Mutating a nanobody against a mycobacterial core-binding domain protein

The target is a core-binding (CB) domain-containing protein from Mycobacterium, possibly just one domain of it.

Target sequence: MSRISTIHITGPPTAFGAYSRAWVEQRPISGSTRAPYRRLLTEHILPTFAALSVSDISAEAVAIWHADTAPSTPVTRIHAYALLRSIMQDALDRNLIEFNPCARLRM

Starting nanobody, numbered sequentially along the chain: QVQLQESGGGLVQPGGSLRLSCAASGDVSSIRLVGWYRQSPGKQRELVATIYRSGGAIHVYSVKGRFTISRENAKNAWYLQMNSLKPEDTGVYYCHAYTSSGEHSWGQGTQVTVSS

Every structure and binding outcome here comes from prediction, and none has been measured.

We begin with two mutations in the nanobody, Leu33Ile in CDR1 and Ser54Pro in CDR2. Predicted binding is greatly reduced. In the starting design, Leu33 rests against the target's Pro47 and Ser54 hydrogen bonds to the target's Asp68, but the variant cannot be placed reliably. Proline removes a hydroxyl and constrains the backbone, which may be the trouble, though either mutation could be responsible. The starting nanobody remains our working design.

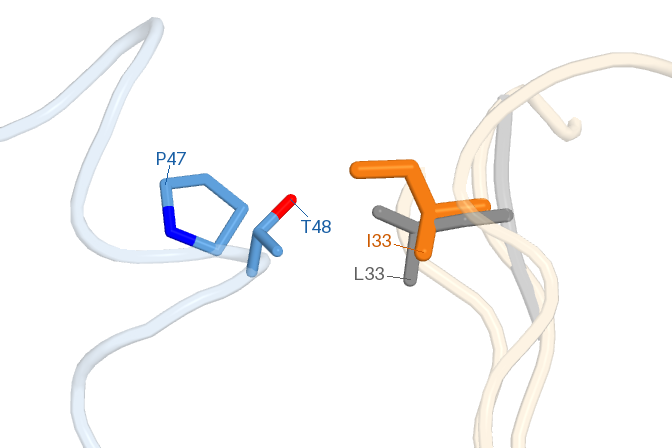
Leu33Ile near target Pro47 and Thr48, overlaid on the earlier pose, with the old side chain gray, the new one orange and target residues blue. In every panel, a dashed line is a polar contact in that particular model; the text goes by what most predictions agree on, which may be fewer bonds.

Next come Arg32Tyr in CDR1 and Ile58Leu in CDR2, and predicted binding is sharply reduced. Arg32 normally hydrogen bonds to the backbone of target Glu43, while Ile58 lies against target Ala61 and Ile64, a turn apart on a helix. With no dependable model of the new complex, we cannot tell which change matters, and neither is kept.

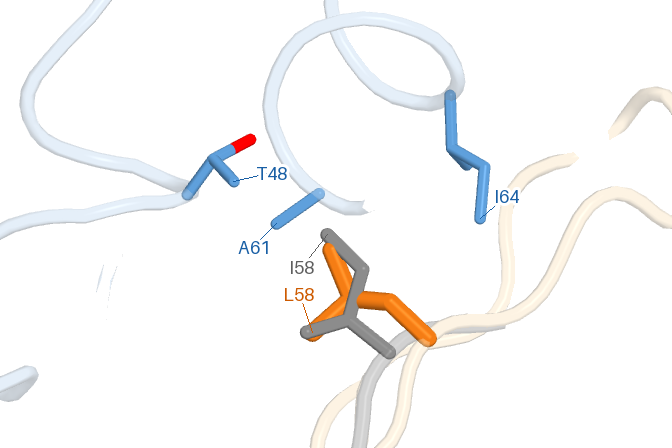
Ile58Leu beside target Thr48, Ala61 and Ile64.

Now take Leu33Phe together with Glu103Arg in CDR3. Predicted binding is essentially unchanged. Phenylalanine covers target Pro47 as leucine does, and position 103 makes no lasting contact with either charge. Elsewhere, gains and losses may cancel: for example, the nanobody's Arg32 leaves target Glu43 for a salt bridge with target Asp68, while Ser54 loses its bond to that aspartate. The working design stays as it is.

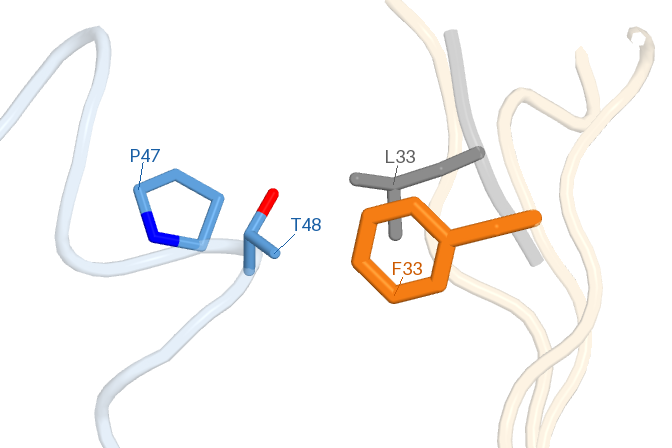
Leu33Phe beside target Pro47 and Thr48.

With Tyr52Glu and Gly56Lys, both in CDR2, predicted binding is greatly reduced. Tyr52 ordinarily hydrogen bonds to target Thr48 and lays its ring against target Ile64, Trp65 and Asp68, while Gly56 just grazes that isoleucine. The variant finds no convincing placement and is set aside. A glutamate seems ill suited to a greasy patch bordered by an aspartate, but the new lysine may also interfere.

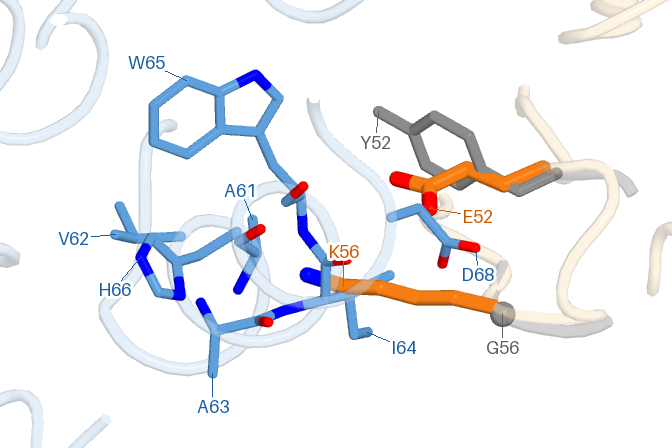
Tyr52Glu and Gly56Lys overlaid on the earlier pose, near target Ile64, Trp65 and Asp68.

Here is a single mutation, Tyr52His. Predicted binding is improved. Histidine keeps the hydrogen bond to target Thr48, now packs against that residue too, and stays on Ile64 and Asp68 while giving up Trp65. The nanobody's Tyr37 also picks up target Ala51. Perhaps a more compact ring settles better between these helical residues. His52 enters the working design.

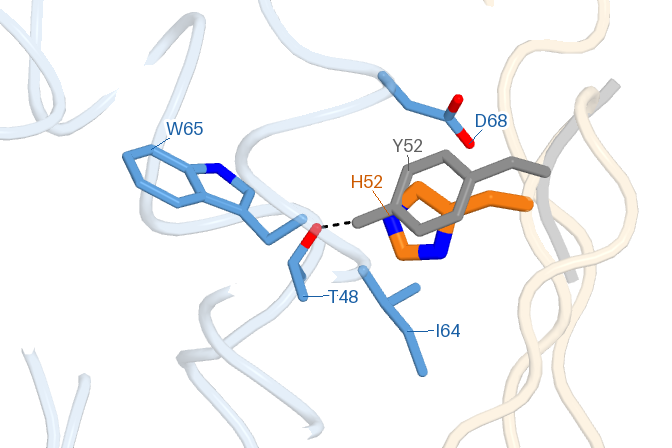
Tyr52His among target Thr48, Ile64, Trp65 and Asp68.

On that background we have Leu33Phe with Gly102Phe in CDR3, and predicted binding is improved. Position 33 stays on target Pro47. Where Gly102 has no consistent partner, Phe102 lies against target Glu43 and His44. The nanobody's hydrogen bonds rearrange as well: Tyr98 gains one to the backbone of target Glu43, His52 switches from target Thr48 to Asp68, and the Arg53 backbone takes over from Ser54 on that aspartate.

Since Leu33Phe makes little difference in its earlier pairing, the added surface at 102 is the likelier cause, although it is not isolated. Both phenylalanines are carried forward.

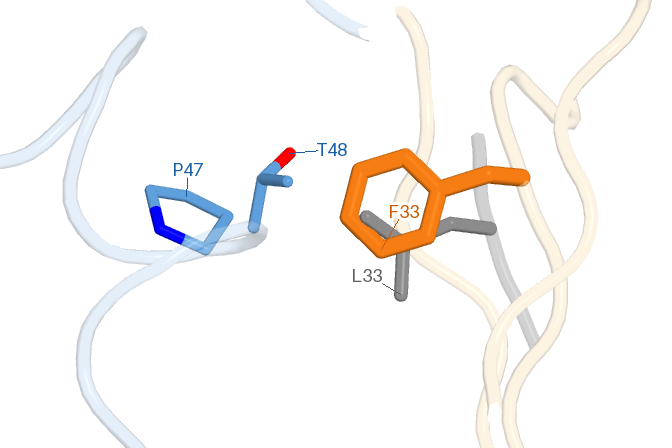
Leu33Phe with target Pro47 and Thr48.

The next variant combines Phe33His and Ile58Tyr. Its predicted binding is much reduced. In the working design these positions make nonpolar contacts with target Pro47 and Ala61, respectively, and the variant yields no trustworthy complex. Added polarity at 33 or added bulk at 58 could each disturb that packing. We keep neither.

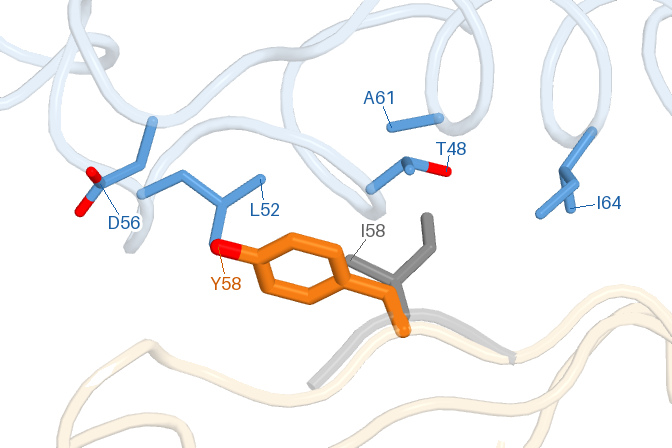
Ile58Tyr overlaid on the earlier pose, near target Leu52, Ala61 and Ile64.

Consider Gly56Ser with Ile58Leu. Predicted binding is strongly reduced. Ser56 presses on target Ile64, which glycine only brushes, and Leu58 reaches both Ala61 and Ile64, where isoleucine currently meets just Ala61. The nanobody's Arg53, however, loses its backbone bond to target Asp68. That may signal a displaced CDR2, but the contacts hardly explain so large a drop. The working design stands.

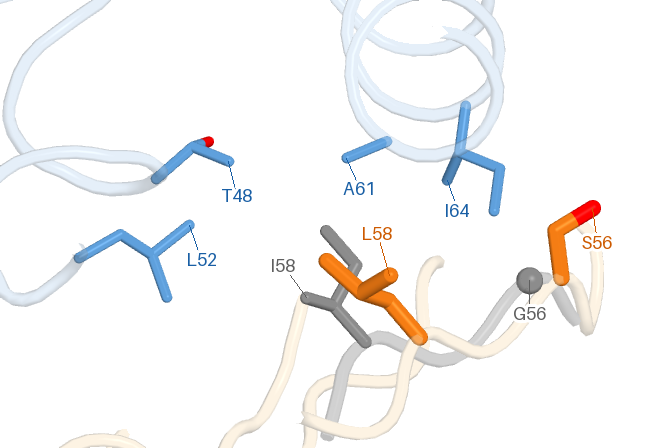
Gly56Ser and Ile58Leu near target Thr48, Leu52, Ala61 and Ile64.

When Phe33Gly is made alone, predicted binding is greatly reduced. The ring that covers target Pro47 is gone, and the nanobody no longer docks convincingly. Proline offers a nonpolar face, so the likely lesson is that position 33 needs a substantial hydrophobic side chain to meet it. Glycine may also loosen CDR1. Phe33 stays.

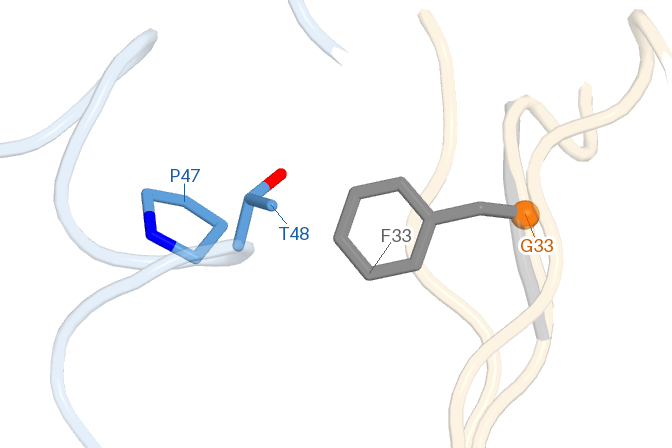
Phe33Gly overlaid on the earlier pose, beside target Pro47 and Thr48.

Moving to CDR3, we have Tyr98Met and Phe102Arg. This pair leaves predicted binding severely reduced. Tyr98 normally bonds to the backbone of target Glu43 and leans on Pro47, while Phe102 covers target Glu43 and His44. No reliable complex emerges. Two flexible chains are presumably poor substitutes for two flat rings, though we cannot divide the blame, and both rings are retained.

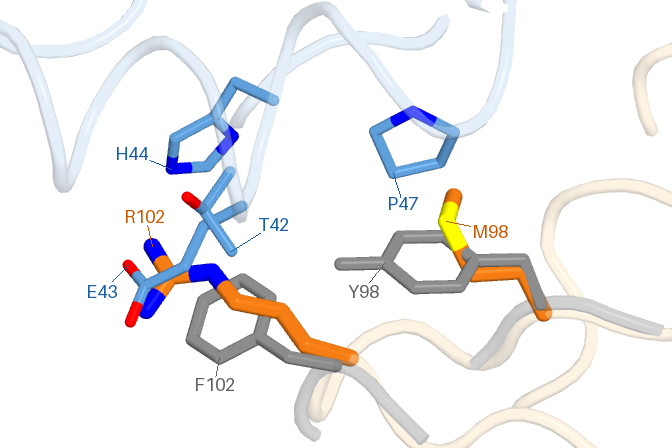
Tyr98Met and Phe102Arg overlaid on the earlier pose, near target Thr42, Glu43, His44 and Pro47.

Gly56Thr and Phe102Pro come next, and predicted binding is reduced by a wide margin. The variant's placement is uncertain, so we reason from the working design. Proline is unlikely to reproduce the phenyl ring's reach across target Glu43 and His44, and threonine adds a branched side chain close to target Ile64. Either could hurt, and neither is adopted.

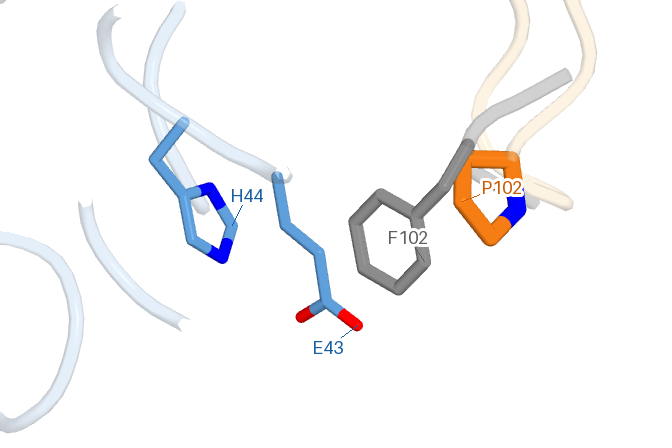
Phe102Pro overlaid on the earlier pose, beside target Glu43 and His44.

What about Ile58Trp by itself? Predicted binding is greatly reduced. Isoleucine sits against target Ala61, whereas tryptophan ends up against target Arg94, with the whole nanobody in a different pose. The natural inference is that the original site has no room for an indole, so the working design keeps Ile58.

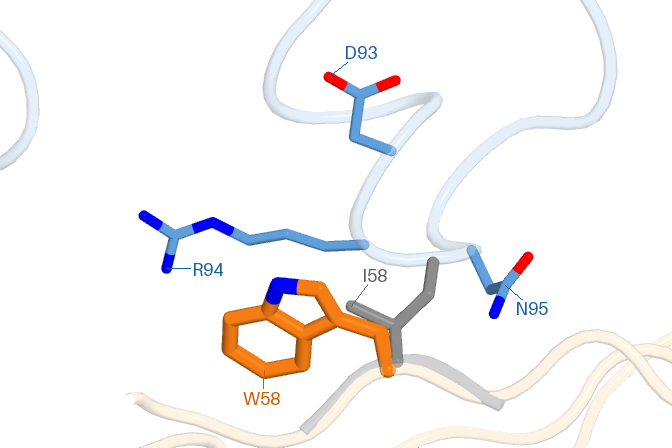
Ile58Trp near target Asp93, Arg94 and Asn95, with the earlier nanobody overlaid on the new pose.

For Arg32Asn with Ser54Asn, predicted binding is sharply reduced. In the current working design, Arg32 hydrogen bonds to the backbone of target Asp68, and Ser54 lightly touches target Ile64 and Asp68. Asparagine can form hydrogen bonds too, but its reach differs from both. Without a credible model of the complex the cause stays open, and the pair is dropped.

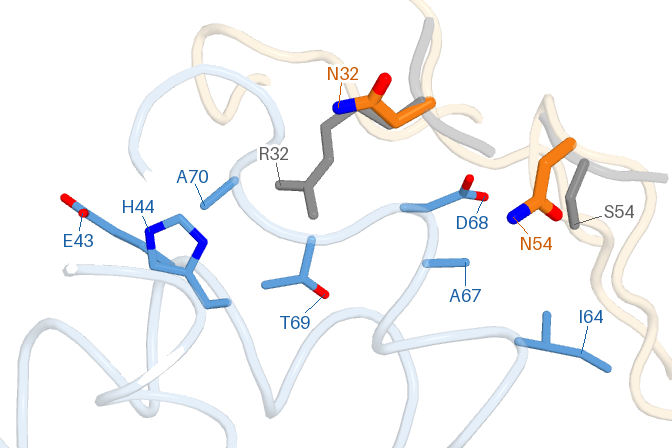
Arg32Asn and Ser54Asn overlaid on the earlier pose, near target Glu43, His44, Ile64 and Asp68.

Now Gly56Ser is paired with Phe102Tyr. Predicted binding is greatly reduced. Tyrosine keeps the contacts with target Glu43 and His44, and Ser56 moves against target Ile64. The nanobody's Lys64 gains a salt bridge to target Glu60, but its Leu47 leaves target Ala51 and its Arg53 loses the bond to target Asp68. Both Ser56 variants lose that bond, which casts suspicion on the serine without clearing the tyrosine. Neither mutation is kept.

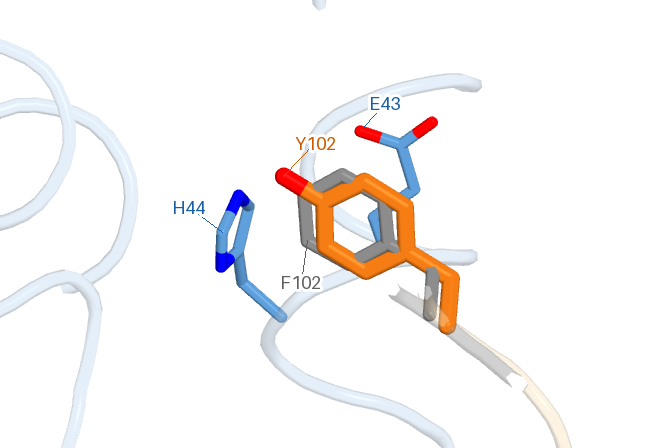
Phe102Tyr beside target Glu43 and His44.

With Ser54Ile alone, predicted binding is reduced, plainly though less steeply. Serine skims target Ile64 and Asp68, and isoleucine skims Ala67 and Asp68, so the contacts say little. A small polar group may simply be a better neighbor for the aspartate than a branched hydrocarbon. Ser54 remains.

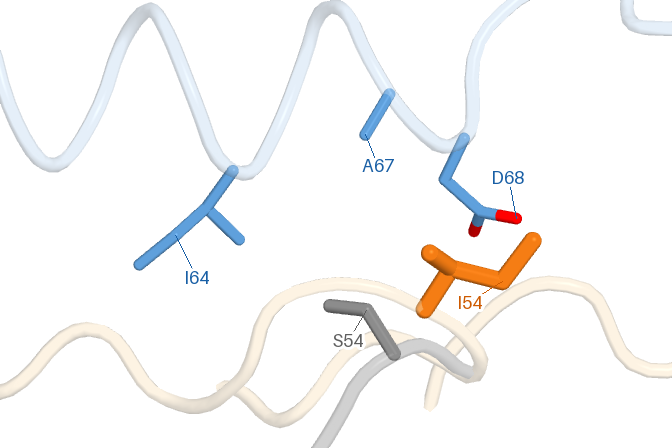
Ser54Ile near target Ile64, Ala67 and Asp68.

Ala57Lys, also in CDR2, leaves predicted binding about unchanged. Either side chain makes only glancing contact with target Ile64, suggesting that the lysine can extend into solvent. At target Asp68, a salt bridge from the nanobody's Arg32 appears as the Arg53 backbone bond disappears. The working design keeps its alanine.

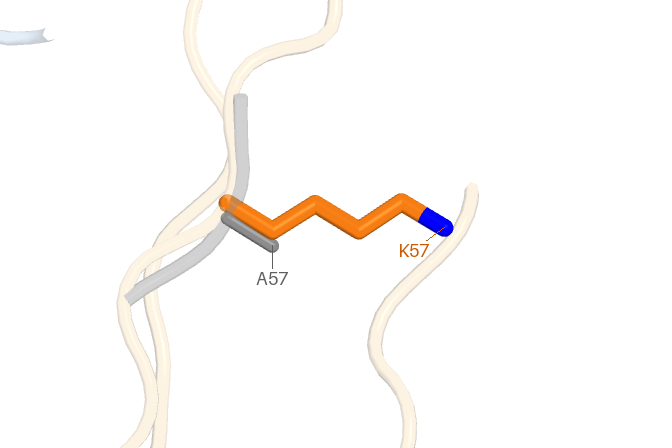
Ala57Lys, with no target residue close enough to be drawn.

Then we have Ile58Phe and Tyr98Phe, for which predicted binding is heavily reduced. The variant has no well-defined position on the target. Phenylalanine at 98 lacks the hydroxyl that probably bonds to the backbone of target Glu43, and a ring at 58 may crowd target Ala61, as we suspect for tryptophan. The effects cannot be separated, and both mutations are discarded.

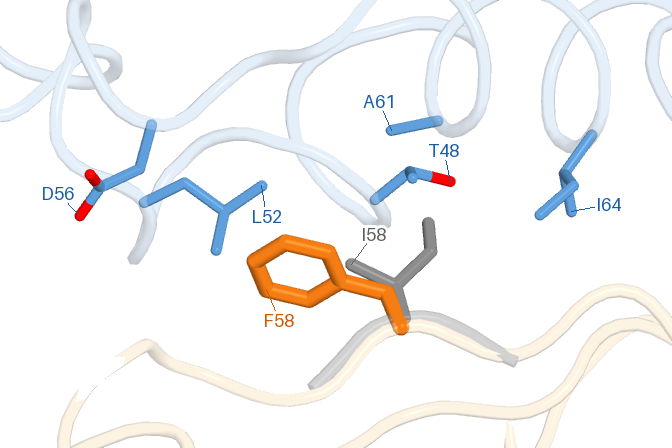
Ile58Phe overlaid on the earlier pose, near target Leu52, Ala61 and Ile64.

Take Arg32Ser together with His52Phe. Predicted binding is improved. Ser32 gives up arginine's bond to the backbone of target Asp68 and has no stable partner. Phe52 loses histidine's bond to Asp68 and its contact with Thr48, but lies across target Ile64, Trp65 and Asp68. The nanobody's Ser54 now holds that aspartate through both backbone and side chain, replacing Arg53, and Tyr98 adds packing against target Glu43.

This looks like a useful division of labor, with a nonpolar ring on the hydrophobic patch and a serine serving the charge. We cannot credit either mutation alone, and both join the working design.

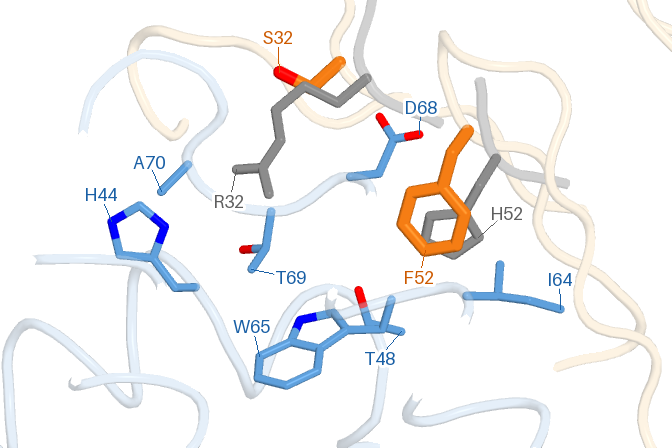
Arg32Ser and His52Phe near target His44, Thr48, Ile64, Trp65 and Asp68.

From there, Ser54Met is combined with Tyr98Gly, and predicted binding is greatly reduced. Methionine has no hydroxyl to offer target Asp68, and glycine removes the side chain that spans target Glu43 and Pro47. Either loss might explain why no reliable complex is found. The working design keeps Ser54 and Tyr98.

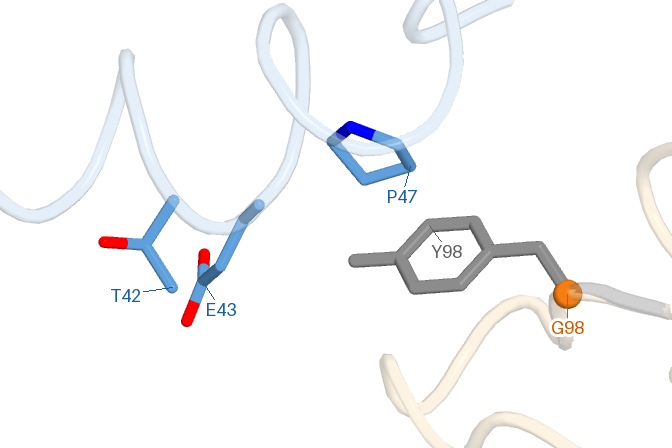
Tyr98Gly overlaid on the earlier pose, near target Thr42, Glu43 and Pro47.

The best design overall therefore carries Arg32Ser, Leu33Phe, Tyr52Phe and Gly102Phe. Its interface is modelled with confidence, and its predicted binding is greatly improved over the start.

Final sequence: QVQLQESGGGLVQPGGSLRLSCAASGDVSSISFVGWYRQSPGKQRELVATIFRSGGAIHVYSVKGRFTISRENAKNAWYLQMNSLKPEDTGVYYCHAYTSSFEHSWGQGTQVTVSS

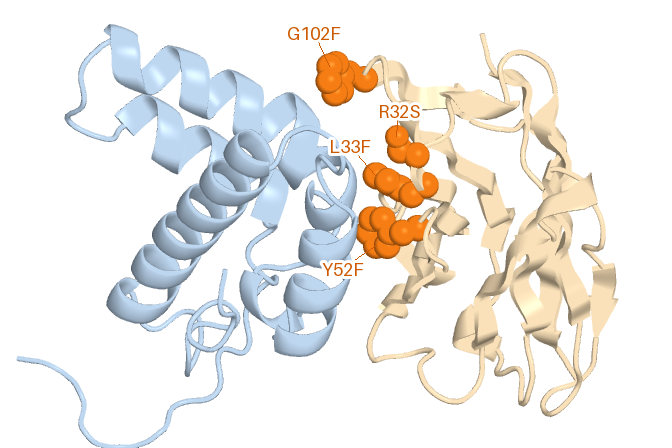
The whole final complex, with the target pale blue, the nanobody pale orange and the side chains that differ from the start as orange spheres.

So what does this target want from a binder? The predictions favor nonpolar cover over two helical stretches, secured by a few hydrogen bonds. At target Glu43, His44 and Pro47, they favor a sizeable hydrophobic residue at nanobody position 33, a tyrosine at 98 that both packs and bonds to the target backbone, and phenylalanine at 102. The evidence for 98 and 102 comes only from paired mutations. The nanobody's His104 also rests on Pro47.

At target Ala61, Ile64, Trp65 and Asp68, they favor a ring at nanobody position 52, with phenylalanine doing best in the company of Ser32, plus a small hydrogen bond donor, serine, at 54 and isoleucine at 58. In the framework, Leu47 meets target Leu52 and Lys64 pairs with target Glu60, though neither is tested by mutation.

The clearest things to avoid, each shown by a single mutation, are glycine at 33, isoleucine at 54 and tryptophan at 58. Paired mutations also argue, less firmly, against an acid at 52, against replacing Gly56, and against even leucine at 58. Additional contacts alone do not guarantee better predicted binding: the predictions favor those that leave CDR2 fitted against the target's helix and hydrogen bonded to its Asp68.